A nanobody against an actinomycete 2-iminobutanoate/2-iminopropanoate deaminase

The surface this nanobody covers on the actinomycete 2-iminobutanoate/2-iminopropanoate deaminase is mostly loops: one near the N-terminus rich in proline and arginine, an acidic one further along, and one near the C-terminus. Every structure here, like every gain, loss or lack of change, is a computed estimate rather than a measurement.

Target: MTISTYFPNSRRPTGAFSPAVRAGAMVFTSGHVGTDPETGQVAGDDIAAQTRATMESIGRTLEAAGAGFADVVSMTVYLTHGEDLRGMDAVYREFFDGTFPARSTVTVAGLARPDFRVEIDAIAIA

Starting nanobody: EVQLVESGGGLVQPGGSLRLSCTASGMDYDIIAMGWYRQAPGNQRELAATINDEGRTKYADSVKGRFTISRDKNTVYLQMNSLKPEDTAVYYCHLAGGPDLYAPDEYWGQGTQVTVSS

Backbone model:
């Protein structure tokens, strides 16, 4: 089985992970957070802004791997504040056309930085 | 330890020019973006210009055509032409980078004062 790695900006970062990995028809993304790709800053201090940036970043990563949101079968959403669930969901749903993948949503003690409110990963079949 | 050392600020007359520079030291990982943010008294800090690791630039509307950002490795420059009194602010160097370019660390300089007055 051939395992391929994909990078949305066509560059290989120094971190010890790949943004996406394809094994056959399966595509796995790493966890993505809500940062502005031009500045590297967190997209905002509210859940709606961070969810939108996170989902847009996942979309670019999926595209680099030859997939799209229509191919996603599973997503995991990590929140740092349980009260953010509804605000996250309102933005999250905009990325699907009425048919949603399986999803786990969990509240965690923290993410890589204290100002990150959400992290999301995806599994796709393409 | 990452440190950002800024220089090039000062007092200039309207219509004049300044060139800011900022050198990052202690950054052992890739840099995703470097840039300049400014804060005038009584205002929130705002983007002036940024340049990412692909060479893509972004400017505030208020400085487009007058400011040019460029980067050489760990040093970022801001060429500021046709300066106006409303450009008066403290200019802060910004760096985003780290081992995780998708969740980068951010670093800020101490700021350099730019004053545009007659």
């Amino acid at each position: 089985m051939t395992i391929s790695t994909y990078f949305p900006n066509s560059r290989r970062p120094t971190g010890a992970f790949s943004p996406a990995v394809r094994a056959g028809a399966m595509v796995f993304t790493s966890g993505h957070v809500g940062t502005d790709p031009e500045t590297g800053q967190v997209a905002g201090d509210d859940i709606a802004a961070q969810t939108r940036a996170t989902m847009e970043s996942i979309g670019r990563t999926l595209e680099a791997a030859g997939a799209g949101f229509a191919d996603v079968v599973s997503m995991t959403v990590y929140l740092t504040h349980g009260e953010d669930l509804r605000g996250m969901d309102a933005v999250y749903r905009e990325f699907f056309d009425g048919t949603f993948p399986a999803r786990s949503t969990v509240t965690v003690a923290g993410l890589a930085r204290p100002d990150f409110r959400v992290e999301i990963d995806a599994i796709a079949i393409a | 330890e990452v440190q950002l050392v800024e220089s090039g600020g000062g007092l200039v007359q309207p219509g004049g020019s300044l060139r800011l520079s900022c050198t990052a030291s202690g950054m052992d990982y890739d840099i995703i973006a470097m840039g300049w943010y400014r804060q005038a008294p009584g205002n929130q800090r705002e983007l002036a210009a940024t340049i990412n690791d692909e060479g893509r630039t972004k400017y505030a509307d208020s400085v487009k055509g007058r400011f040019t950002i460029s980067r050489d490795k760990n040093t970022v420059y801001l060429q500021m032409n046709s300066l106006k009194p409303e450009d008066t602010a403290v200019y802060y160097c910004h760096l985003a980078g780290g081992p995780d370019l998708y969740a980068p660390d951010e670093y800020w300089g101490q700021g350099t004062q730019v004053t545009v007055s007659s």

Numbering is sequential along each chain, with no antibody scheme. All mutations are in the binder, and each step is compared with the parent sequence, the best design so far.

We begin in CDR2 with N52Y + D53W. N52 hydrogen-bonds to target E38, and D53 grazes target R11. The pair is predicted to be severely damaging. No reliable pose emerges; two large rings may crowd the loop, but neither can be singled out.

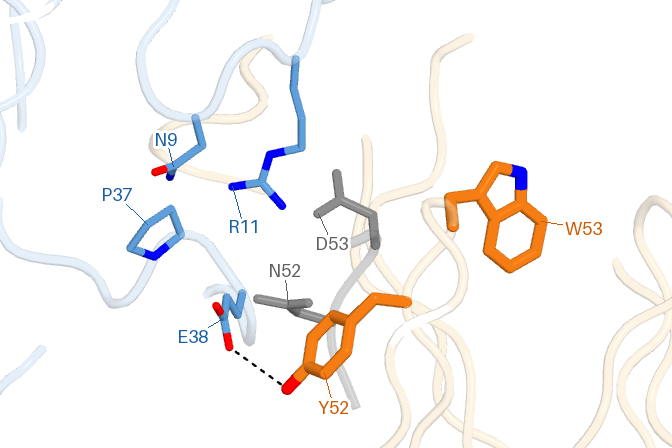
N52Y + D53W near target N9, R11, P37 and E38, with old side chains gray, new ones orange and target residues blue. Throughout, dashed lines are the polar contacts of just the one model drawn; a bond that most other predictions lack is treated as absent in the text.

Y102A removes a CDR3 ring that lies against target P8, P13, F17 and P19, at a position whose backbone bonds to target T35. It is predicted to be tolerated, though not adopted. The packing disappears while the backbone bond stays, suggesting that the main chain matters more here.

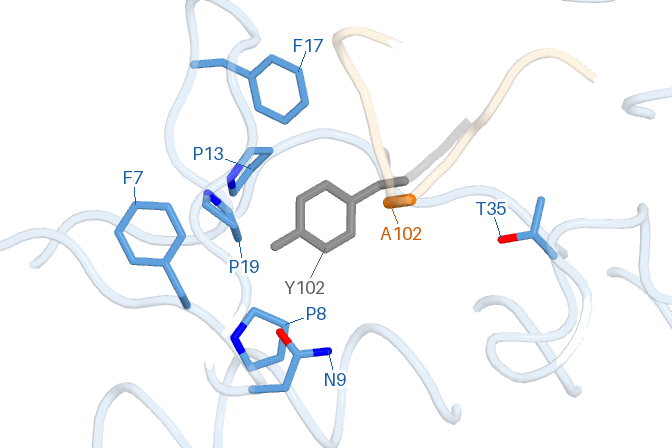
Y102A near target P8, P13, F17, P19 and T35.

P99A alters a CDR3 residue with a main-chain hydrogen bond to target G15. The predicted effect is neutral, and the parent sequence stays. Alanine keeps that bond, which needs no particular side chain, although binder N52 loses its bond to target E38.

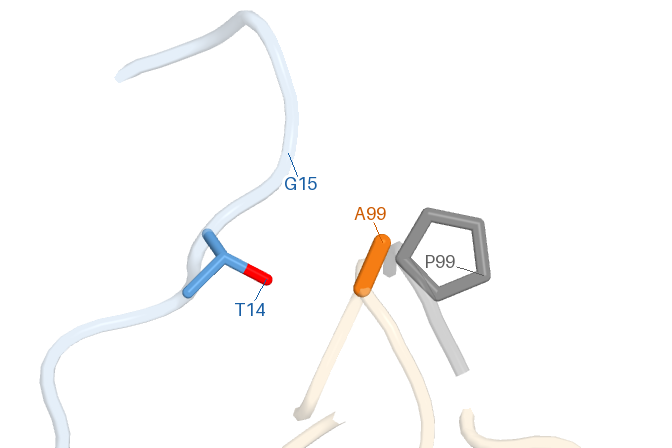
P99A near target T14 and G15.

In CDR1, Y29Q replaces a tyrosine that only brushes target T14. This is predicted to be advantageous and is carried forward. Q29 hydrogen-bonds to T14, so a flexible amide may suit the threonine better than a ring does. Binder N52 again lets go of target E38.

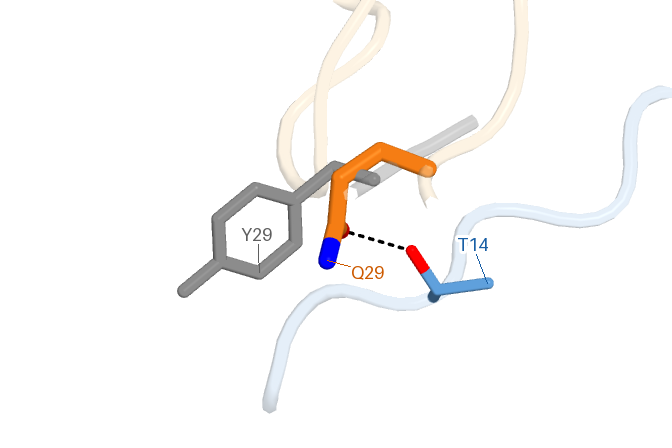
Y29Q beside target T14.

D53E lengthens an aspartate that, in this parent sequence, rests against target R11 and forms a salt bridge with it. The mutation is predicted to be damaging. Glutamate retains the bridge but not the packing, and binder N52 loses a bond to the backbone of target P37. Charge alone seems insufficient.

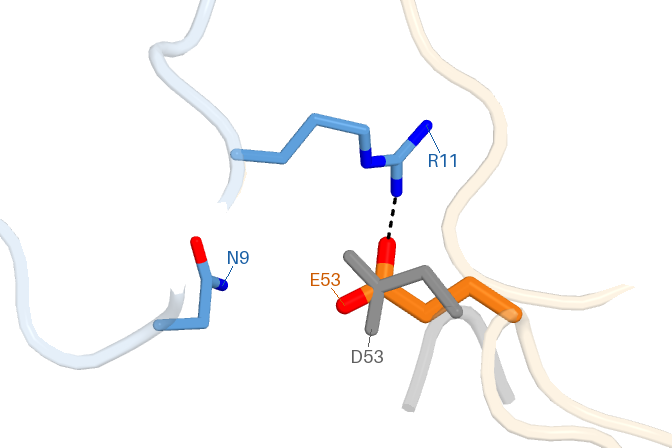
D53E near target N9 and R11.

A103Y enlarges a CDR3 alanine that touches target F116. The prediction is that this is advantageous, and it joins the parent sequence. Y103 packs against target V33, L111, A112, R113 and F116, and both contacts and hydrogen-bonds to E119. It probably fills a largely nonpolar recess whose carboxylate can satisfy a hydroxyl, outweighing the contact binder P104 loses with target G40.

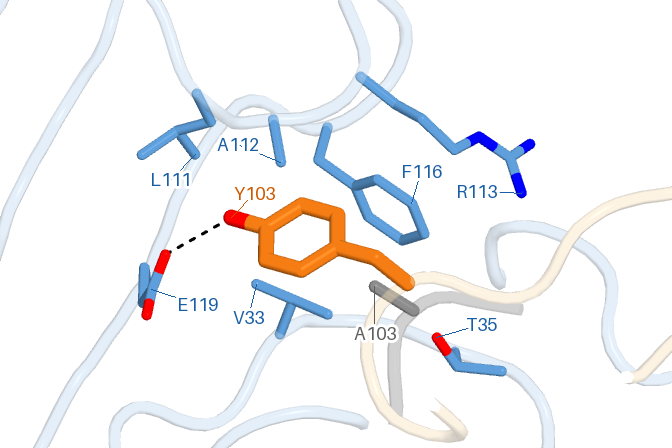
A103Y among target V33, L111, A112, R113, F116 and E119.

P99Y puts a tyrosine in place of the proline whose backbone bonds to target G15. A strongly damaging effect is predicted. The complex cannot be placed with confidence, perhaps because this arrangement of the loops has no room for the ring.

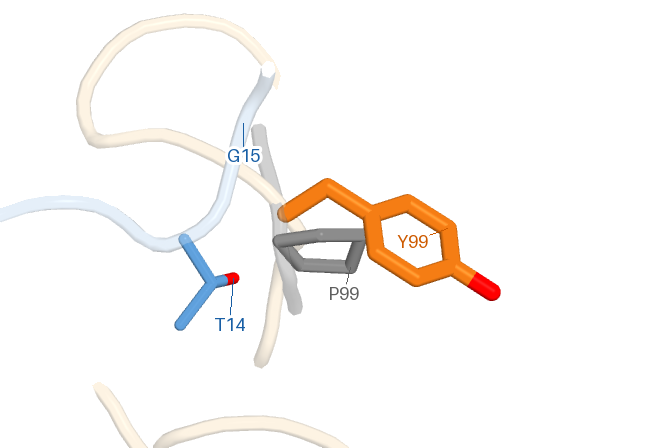
P99Y near target T14 and G15.

The next step is Y102N + P104T. Y102 now contacts target F17, P19 and H32 and keeps its backbone bond to T35, while P104 rests on T35 and bonds through its backbone to target R113. Together they are predicted to be highly damaging. N102 bonds to the backbone of target G31 and touches V33, and T104 adds a bond to R113. However, the T35 backbone bond passes to binder L101, binder P99 releases target G15, and binder Y103 loses target V33 and L111. CDR3 appears to have shifted, and either mutation could be responsible.

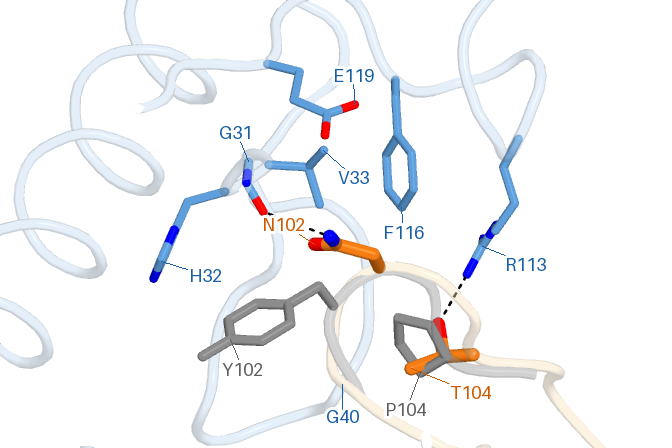
Y102N + P104T near target G31, H32, V33 and R113.

Y103W + P104K changes both the tyrosine bonded to target E119 and the proline lying on target T35. This is predicted to be very damaging, and no dependable pose results. Tryptophan is bulkier and lacks the hydroxyl, and lysine brings positive charge near target R113; either could be the cause.

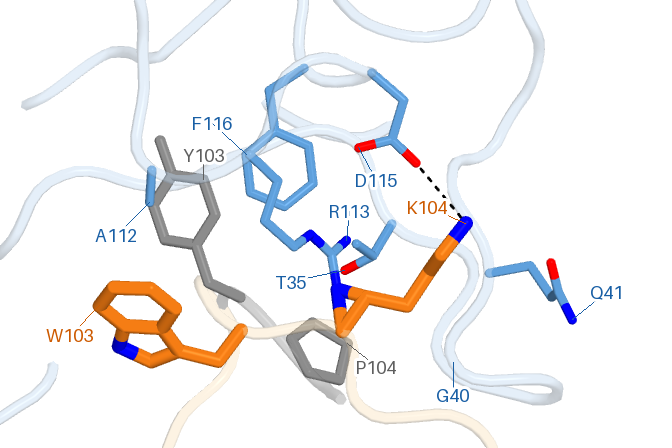
Y103W + P104K near target T35, A112, R113 and F116.

Back in CDR2, R56K exchanges the arginine that forms a salt bridge with target E38. The swap is predicted to be tolerated and is not kept. Lysine preserves the bridge and lies against E38, so either long, basic side chain seems to serve.

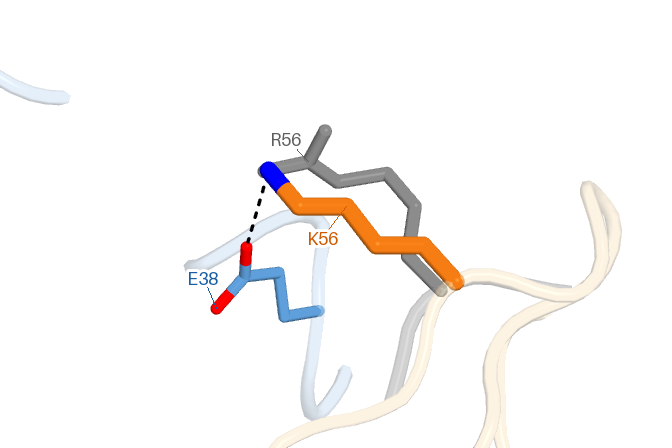
R56K beside target E38.

D53Y replaces the aspartate that packs against and pairs with target R11. On its own it is predicted to be damaging. Y53 contacts target N9 and R11 and hydrogen-bonds to N9, and the backbone of binder I31 gains a bond to R11. These additions apparently do not repay the lost salt bridge here.

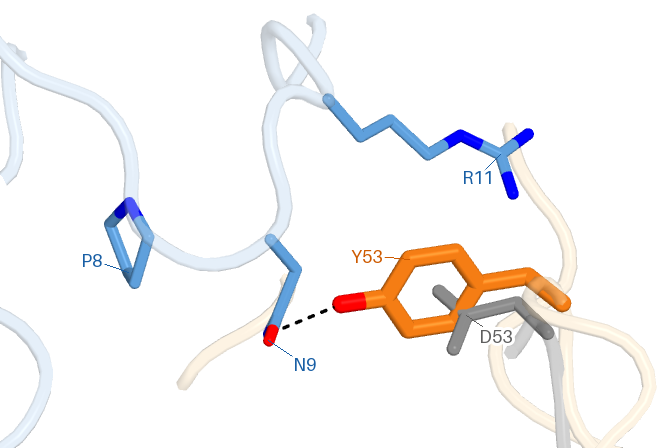
D53Y near target P8, N9 and R11.

D53Y + P99Y changes that same aspartate, paired with target R11, along with the proline bonded to target G15. The combination is predicted to be strongly advantageous and becomes the parent sequence. Y53 makes the same contacts as before. Y99 gives up G15, packs against target P8, R11, P13 and P19, and hydrogen-bonds to the backbone of P8 and R11. CDR3 resettles: binder L101 gains target P8 and F17, D100 moves from F17 to P37, and Y102 leaves P19 and H32. Each mutation alone is damaging in the same parent sequence, so the gain belongs to the pair. Both rings touch R11, and they may stabilize a fit to the proline-rich loop that neither can hold alone.

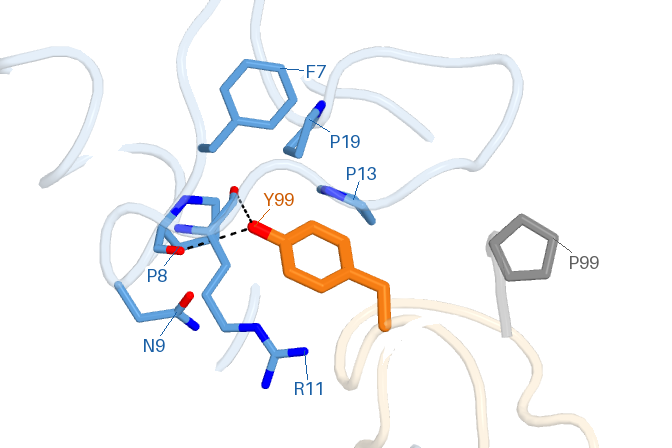
P99Y near target P8, R11, P13 and P19, with the earlier binder superimposed on the variant's pose.

R56T shortens an arginine that now makes only glancing contact with target E38. The mutation is predicted to be severely damaging. T56 is just as marginal, so local contacts do not explain this. Binder K58 picks up a salt bridge to E38 and L101 gains target T35 and P37, but binder I32, Y99 and D100 lose target G40, P8 and P37 respectively. A long side chain at 56 may support the pose indirectly.

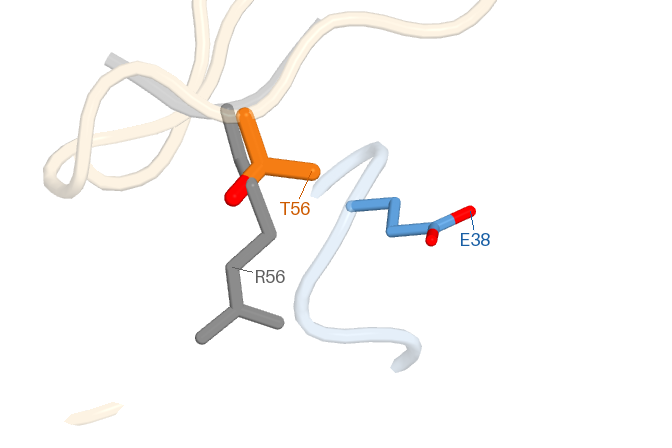
R56T beside target E38.

In D30R + T50W, the CDR1 aspartate skims target R11 through T14, and the CDR2 threonine skims target E38 and T39. The predicted effect is very damaging, with no trustworthy pose. Arginine could be repelled by target R11 and R12, or tryptophan could be too large; this step cannot tell them apart.

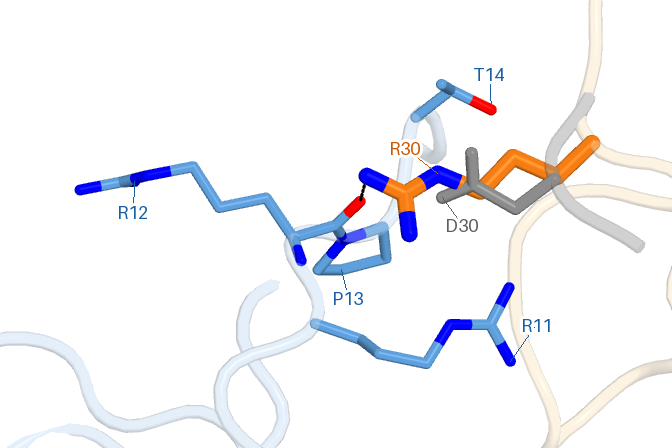
D30R near target R11, R12, P13 and T14.

E54T + L101P combines a CDR2 residue at the fringe of target N9 with a CDR3 leucine that packs against target P8, F17, P19 and H32 and shares a main-chain bond with V33. The pair is predicted to be strongly damaging, and the pose is unresolved. Proline lacks both leucine's reach and a backbone NH, making it the likelier cause, though it is not tested alone.

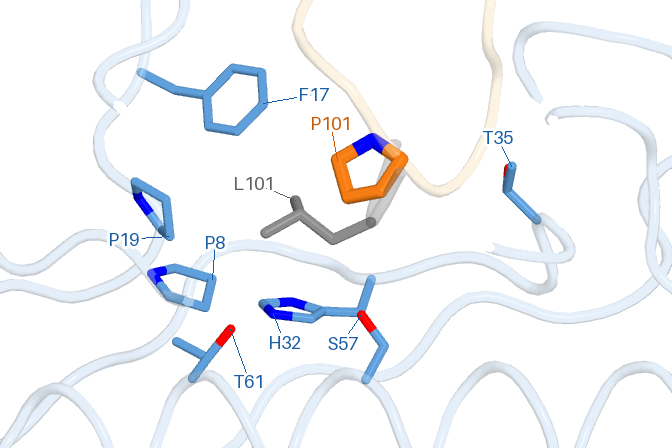
L101P near target P8, F17, P19 and H32, with the variant superimposed on the parent sequence's pose.

Y102F removes the hydroxyl from a tyrosine that touches target F17 and bonds through its backbone to T35. Even this is predicted to be highly damaging. F102 still meets F17, but the backbone bond is gone. That bond survives with the tolerated alanine and is also lost in the asparagine variant, so it may be what counts, although the parent sequences differ. The contacts do not show why losing a hydroxyl should break it.

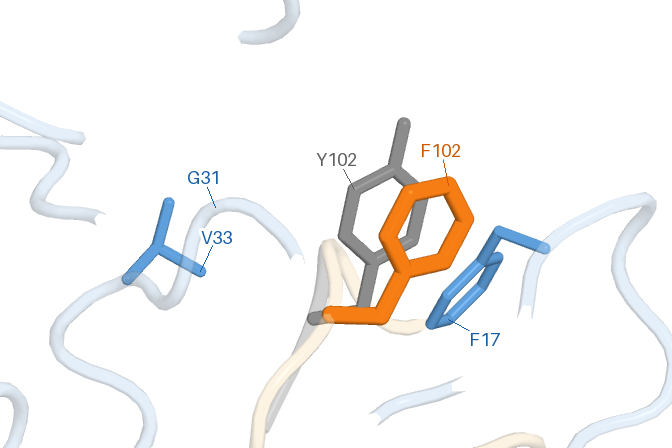
Y102F near target F17, G31 and V33.

The best design carries Y29Q + D53Y + P99Y + A103Y. It is predicted to be far better than the start, with a confidently modelled interface.

Final nanobody: EVQLVESGGGLVQPGGSLRLSCTASGMDQDIIAMGWYRQAPGNQRELAATINYEGRTKYADSVKGRFTISRDKNTVYLQMNSLKPEDTAVYYCHLAGGYDLYYPDEYWGQGTQVTVSS

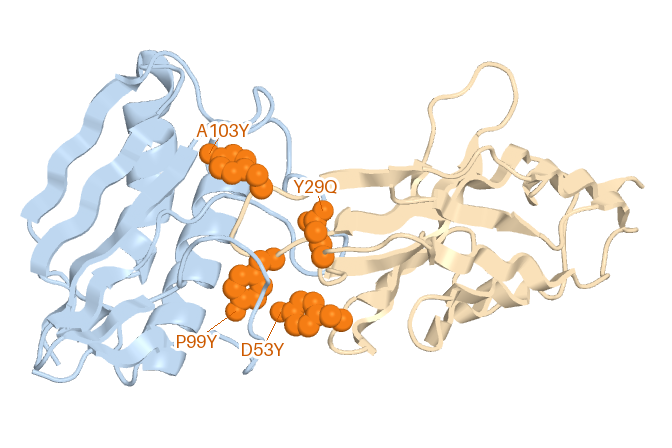
The final complex, with the target pale blue, the binder pale orange and side chains that differ from the start as orange spheres.

For this target, the predictions favor an interface carried mainly by CDR3. They favor tyrosine at binder 103, reaching target E119 beside V33, L111 and F116, and tyrosines at binder 53 and 99, introduced together, against the target loop around P8 and R11. Between these, the models keep a hydrophobic L101 on target F17 and P19, with main-chain bonds from binder 101, 102 and 104 to target V33, T35 and R113. A long, basic residue is favored at binder 56. Glutamine is preferred to tyrosine at 29, though its bond to target T14 is not a main contact in the final model.

The predictions argue against adding either tyrosine of the pair alone, using glutamate at 53, shortening 56 to threonine, or making any change that costs binder 102 its backbone bond to target T35. They also disfavor the tested pairs that bring tryptophan to binder 50, 53 or 103, replace P104, or put proline at 101, although no single mutation in those pairs can be assigned the loss.